User: The target is a bacterial acetyltransferase: MNANVITADIRYTDWLISHDPHVPAHWVKRCLSAGEYIITLTDAEPAGFLRYSWFWGVIPYMDMIWVIPQYRRRGIGGLLFQRWETAMREQQATQLMTSSVADEKEPQQFHRSNGFREAGAISFGKFQPQSEVFLIKDL
The starting nanobody is: EVQLQASGGGLVQAGGSLRLSCAASRSISTMNIIGWYRQAPGKQRELVASIAFLGRTNYPDSVKGRFAISRDNAENTVYLQMNSLKPEDTAVYYCNTEGRHLGEFWGQGTQVTVSS

Predicted structure:
Amino acid sequence: MNANVITADIRYTDWLISHDPHVPAHWVKRCLSAGEYIITLTDAEPAGFLRYSWFWGVIPYMDMIWVIPQYRRRGIGGLLFQRWETAMREQQATQLMTSSVADEKEPQQFHRSNGFREAGAISFGKFQPQSEVFLIKDL
Amino acid sequence: EVQLQASGGGLVQAGGSLRLSCAASRSISTMNIIGWYRQAPGKQRELVASIAFLGRTNYPDSVKGRFAISRDNAENTVYLQMNSLKPEDTAVYYCNTEGRHLGEFWGQGTQVTVSS
Repeated sequence: MNANVITADIRYTDWLISHDPHVPAHWVKRCLSAGEYIITLTDAEPAGFLRYSWFWGVIPYMDMIWVIPQYRRRGIGGLLFQRWETAMREQQATQLMTSSVADEKEPQQFHRSNGFREAGAISFGKFQPQSEVFLIKDL
Repeated sequence: EVQLQASGGGLVQAGGSLRLSCAASRSISTMNIIGWYRQAPGKQRELVASIAFLGRTNYPDSVKGRFAISRDNAENTVYLQMNSLKPEDTAVYYCNTEGRHLGEFWGQGTQVTVSS
């Protein structure tokens, strides 16, 4: 399997709108224009993405990571993360941040395997009754 | 860890309706995608409905206009209303949820059989 990991540009707009329904289409476009999507290409076709933002303008925050089901458990999530970490180090970030729902063990295991540690939890009330556990990685 | 239970399947004549339920053991984040899939014998599992942030829904052409997904957050339950059923809709139906970071959970399936 040949995998290439790049920062997405507007060529991938329709694919991302279709495969990142967690946010509205206008937010997908905003993230694209800011260079805040990383995608994998497997045999020249998109296979997964990582969407991020800048918490407080200075801490890269991994919002979303997703892989097409047929390519899951083949290390593509790790490739997306590694490319993101490299890019954030090149932009002089000194810490990464992410989060997951407190009772979702698989996402938390993914974050720990990538060097994150727990840093606290926030309750969002009715929006999400379960606590959101926040994790950080010092660079 | 959330547990999902699909129910409401059964035998129905072509042209009839069924309403499937997917009950969650606790609230599911508004940010999660909740979906219904089906799998007929010898075929791959396919998406038939999903509901996302702010209630946005998605359906493949094969069921569009006949199936409707809805979400009741107070009961931690997602529904699939299936109308104008055809023998080709015969399958085991599953619900799932997907979060933001490679986490997914599947319920046990419920059999739907549509007789001619």
Where does it sit?

Reply: With each chain numbered sequentially, not by an antibody scheme, the binder's CDR3 lies along the target's D63 to V67 strand, near target R72, F110 and H111. CDR1 and CDR2 reach the target loops carrying P21, H22 and F127 to Q130. All structures and effects on binding here are computational judgments from a model of the interface, not measurements.

User: With that design as the reference, what does E98G/G103V do in the first round?

Reply: It is predicted to be damaging. Binder E98 hydrogen-bonds to target W66 and forms a salt bridge with R72, which glycine cannot do. Valine adds bulk where binder G103 grazes target P107. The variant has no reliable modelled placement, and either swap could be responsible.

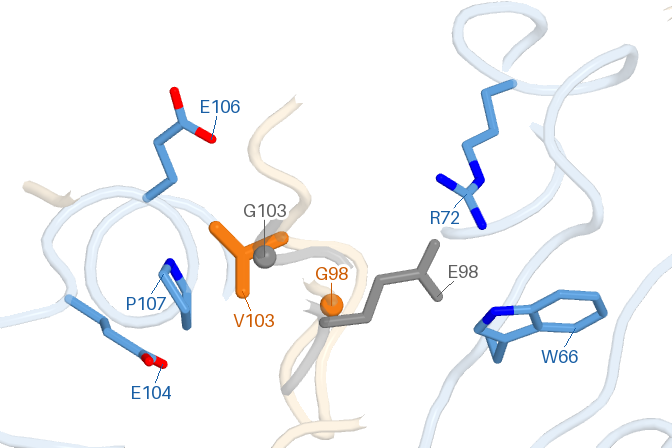
E98G/G103V near target W66, R72 and P107, with old side chains gray, new ones orange and target residues blue. These views use one predicted model apiece and draw its polar contacts as dashes; the text counts only contacts that most of the models share.

User: And I33T/E104Y?

Reply: This comes out ahead in the prediction and becomes the reference. Binder T33 hydrogen-bonds to target H22, where isoleucine only packed against P21 and H22. Binder Y104 gives up a salt bridge to target R72, but lies against that arginine and hydrogen-bonds to the V67 backbone. Either new hydrogen bond may help.

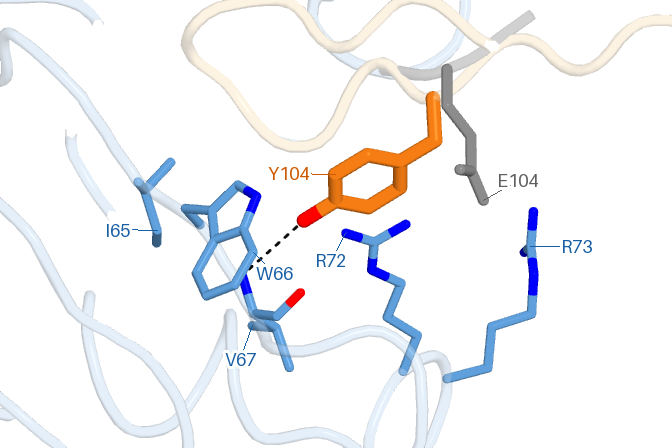
E104Y beside target V67 and R72.

User: What about H101S/L102G on top of that?

Reply: It scores far below the reference, with no dependable pose. Binder H101 hydrogen-bonds to the backbone of target M62, D63 and S99 and packs against H111. Binder L102 pairs backbones with target I65 and nestles against W66 and F110. Shrinking both probably empties the core of the interface.

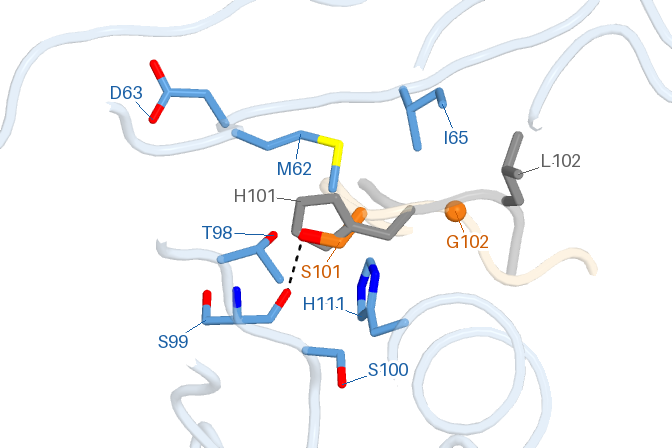
H101S/L102G near target D63, I65, S99 and H111.

User: How does G99Q/Y104W fare?

Reply: It is a much poorer predicted binder, and its position is unresolved. Binder G99 skims target H22 and M64, perhaps leaving no room for glutamine. Tryptophan is bulkier than binder Y104 and lacks its hydroxyl, a likely partner for the target's V67 backbone.

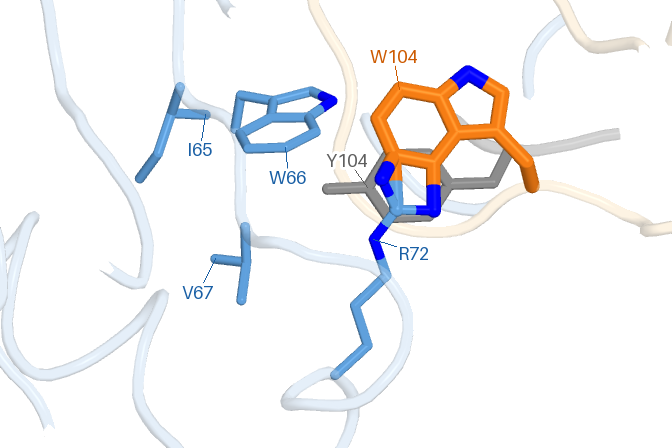
Y104W beside target V67 and R72.

User: And T33Y/L102G?

Reply: The pair falls far behind in the prediction, without a trustworthy pose. A large ring replaces binder T33, which bonds to target H22, and the leucine against target I65, W66 and F110 disappears. Both rounds with L102G go badly, suggesting that this hydrophobic packing matters, though neither isolates it.

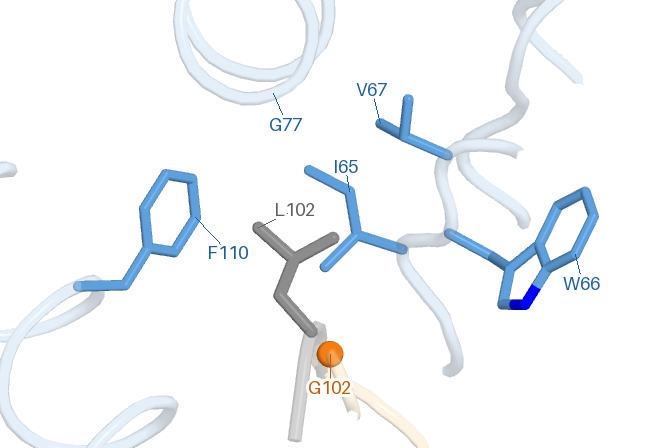
L102G among target I65, W66 and F110.

User: What happens with S27K/E98I?

Reply: It scores below the reference, and the complex is uncertain. Binder S27 bonds to target Q130 through its backbone, which lysine could in principle still do. Isoleucine cannot replace binder E98's polar links to target W66 and R72, making that swap the likelier cause.

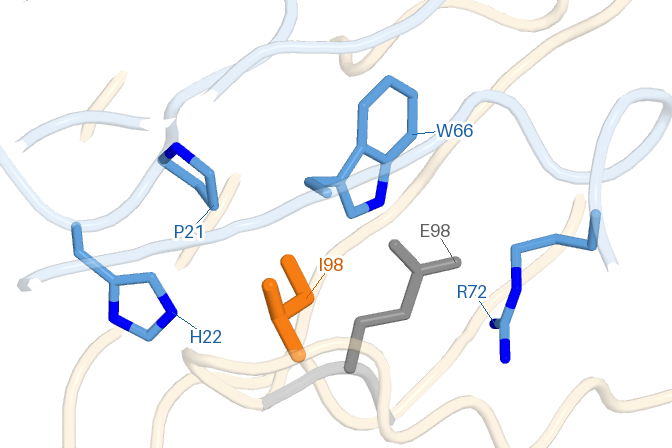
E98I near target W66 and R72.

User: What about T30I/A52S?

Reply: It is predicted to be tolerated, with no real gain, so the reference stays. Binder I30 packs against target F127 instead of hydrogen-bonding to its backbone. Binder S52 keeps alanine's contact with target P21 and adds a backbone hydrogen bond there. The changes may offset each other, or both matter little.

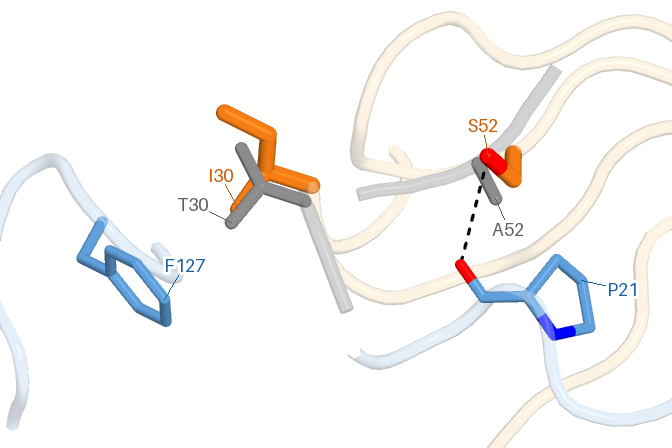
T30I/A52S beside target F127 and P21.

User: And S29Q/N32H?

Reply: This is a better predicted binder and the new reference. The longer binder Q29 reaches the backbone of target K126 and F127, where serine bonded to Q128. Binder N32 made little contact, whereas histidine packs against target P21, M64 and W66 and bonds to the H19 backbone. Binder R26 also gains a salt bridge to target E104, so the benefit may be spread across CDR1.

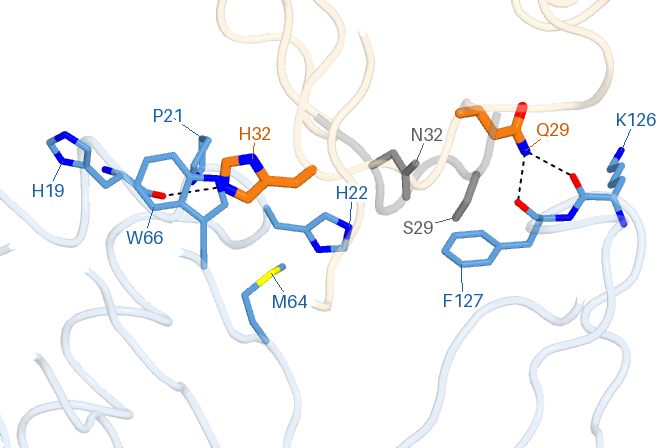
S29Q/N32H with target H19, P21, W66, K126 and F127.

User: What does Q29S/H101S do from there?

Reply: It is predicted to be severely damaging, and no clear pose emerges. Binder position 29 returns to the serine that earlier designs accommodate. Suspicion therefore falls on H101S, since serine is probably too short to replace histidine's contacts with target D63 to I65 and H111.

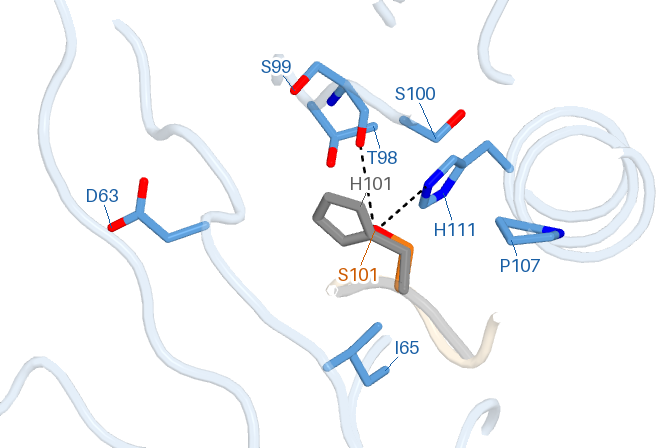
H101S near target D63, I65 and H111.

User: And Q29L/H101D?

Reply: It scores above the reference and replaces it. Binder L29 trades backbone hydrogen bonds for packing on target P129. Binder D101 leaves histidine's contacts along the target strand, hydrogen-bonds to target S100 and H111, and touches P107. Those bonds may outweigh repulsion from the nearby target E104, although the leucine could also contribute. Binder H32 now bonds to target E104 instead of H19.

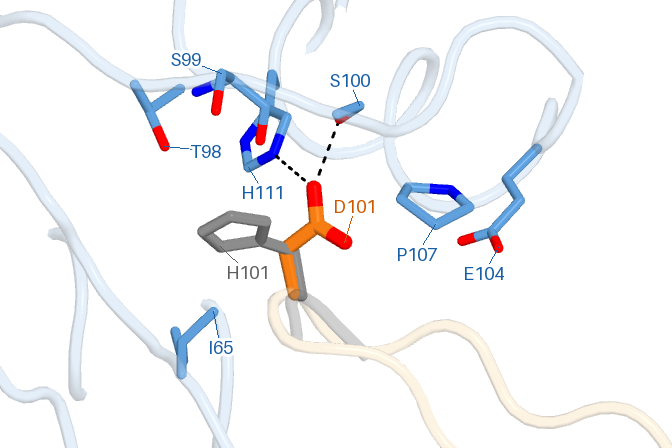
H101D among target S100, E104, P107 and H111.

User: How about S27W/T57L?

Reply: The prediction puts it about level, leaving the reference unchanged. Binder W27 only brushes target Q130, losing serine's backbone hydrogen bond. Binder position 57 has no lasting target contact as either residue. Both positions appear peripheral.

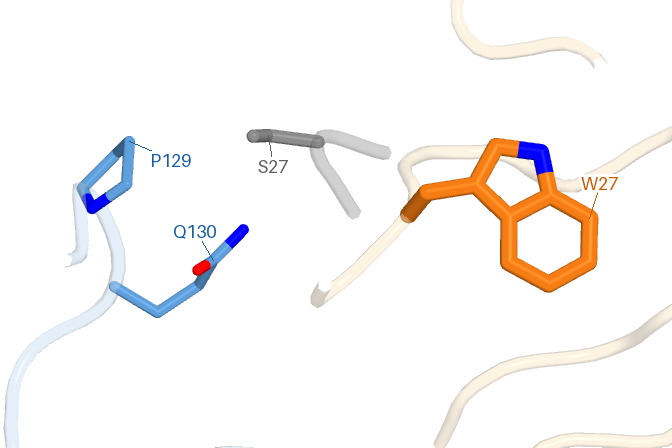
S27W beside target P129 and Q130.

User: What about R26H/H32N?

Reply: It comes out far behind in the prediction. Binder R26 forms salt bridges with target D103 and E104, while the shorter, mostly neutral histidine merely rests against D103 and Q130. Binder N32 retains the hydrogen bond to target E104, so the lost charge pairing seems the likelier explanation.

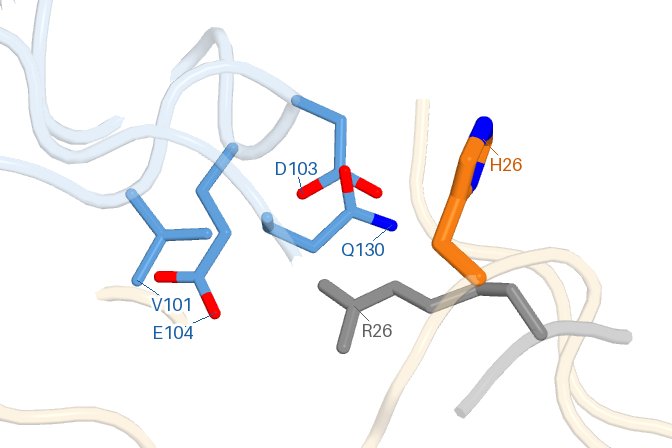
R26H near target D103, E104 and Q130.

User: And F53L/D101S?

Reply: This is a far poorer predicted binder. Binder L53 still packs against target F127, though without an aromatic ring. Binder S101 keeps the bond to target H111 but loses S100 and the packing on P107. Every round with serine here goes badly, which implicates it, but always alongside another swap.

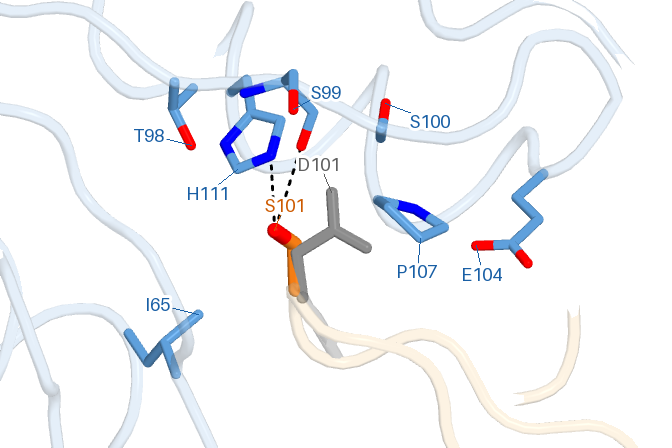
D101S near target S100, P107 and H111.

User: What does I34M/N58K change?

Reply: It is predicted to be tolerated, and the reference stands. Neither isoleucine nor methionine at binder position 34 engages the target steadily. Binder K58 reaches the target's S18 backbone, which asparagine does not, yet this added hydrogen bond brings no evident benefit.

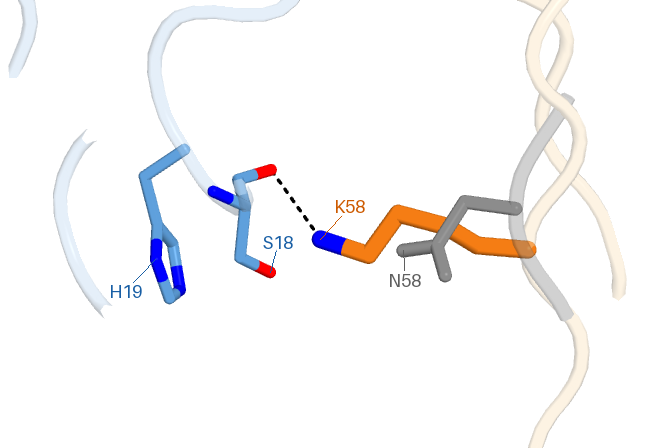
N58K beside target S18 and H19.

User: And T30H/D101F?

Reply: It scores well below the reference, a large drop. Binder T30 packs against target Q128, while histidine hardly meets F127. Binder F101 packs widely, against target M62 to I65, P107 and H111, but cannot form aspartate's hydrogen bonds. Binder L102 also loses its backbone pairing with target I65 and its contact with W66, so the ring may be displacing its neighbor.

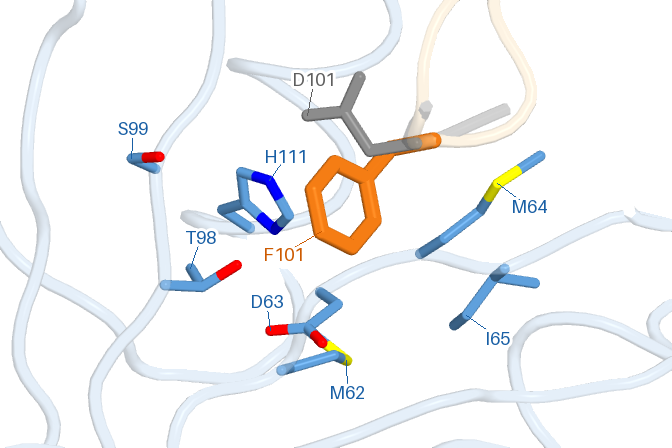
D101F among target M62 to I65 and H111.

User: How does L29T/G103A fare?

Reply: It comes out behind in the prediction. Binder T29 loses leucine's packing on target P129 and finds no stable substitute. Binder A103 makes only glancing contact with target E104 and P107. The lost packing may matter, as may glycine's flexibility, since both rounds replacing binder G103 fall behind.

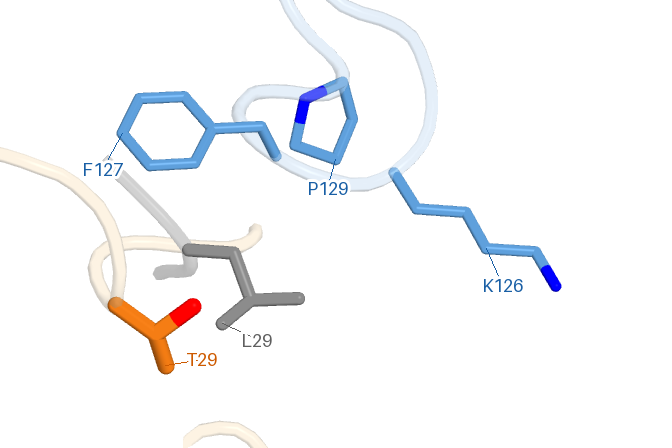
L29T near target F127 and P129.

User: Which design is best overall?

Reply: The reference established by Q29L/H101D. It carries S29L/N32H/I33T/H101D/E104Y relative to the start and is a far better predicted binder, with a confidently modelled interface.
Its sequence is: EVQLQASGGGLVQAGGSLRLSCAASRSILTMHTIGWYRQAPGKQRELVASIAFLGRTNYPDSVKGRFAISRDNAENTVYLQMNSLKPEDTAVYYCNTEGRDLGYFWGQGTQVTVSS

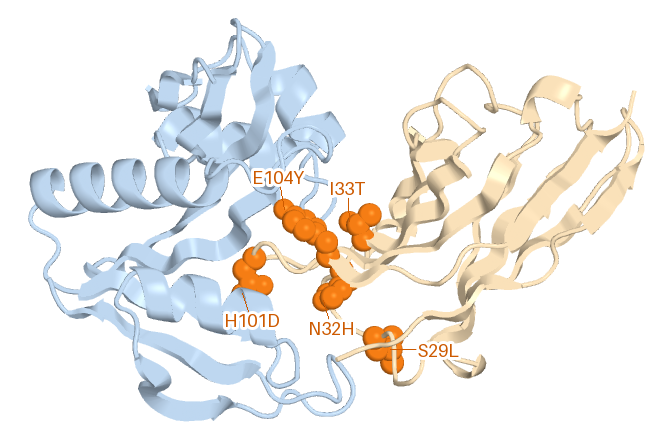
The whole final complex, with the target pale blue, the binder pale orange and side chains that differ from the start as orange spheres.

User: What does this target want from a binder?

Reply: The predictions favor a CDR3 laid along the target strand, with binder R100 and L102 pairing backbones with target I65. Binder position 102 suits a hydrophobic side chain against target W66 and F110. Position 101 suits a polar one with enough reach, particularly aspartate bonding to target S100 and H111. Complementary charges flank this core: binder E98 meets target R72, binder R100 meets target E132, and binder R26 meets target D103 and E104.

Around them, the favored binder has L29 on target P129, H32 bonding to target E104, T33 bonding to target H22, and Y104 against target R72. Binder positions 27, 34, 52, 57 and 58 seem more forgiving.

The predictions argue against removing binder R26 or E98, serine or phenylalanine at 101, glycine at 102, and replacing binder G99 or G103. Since the swaps all come in pairs, these preferences for individual positions remain inferences.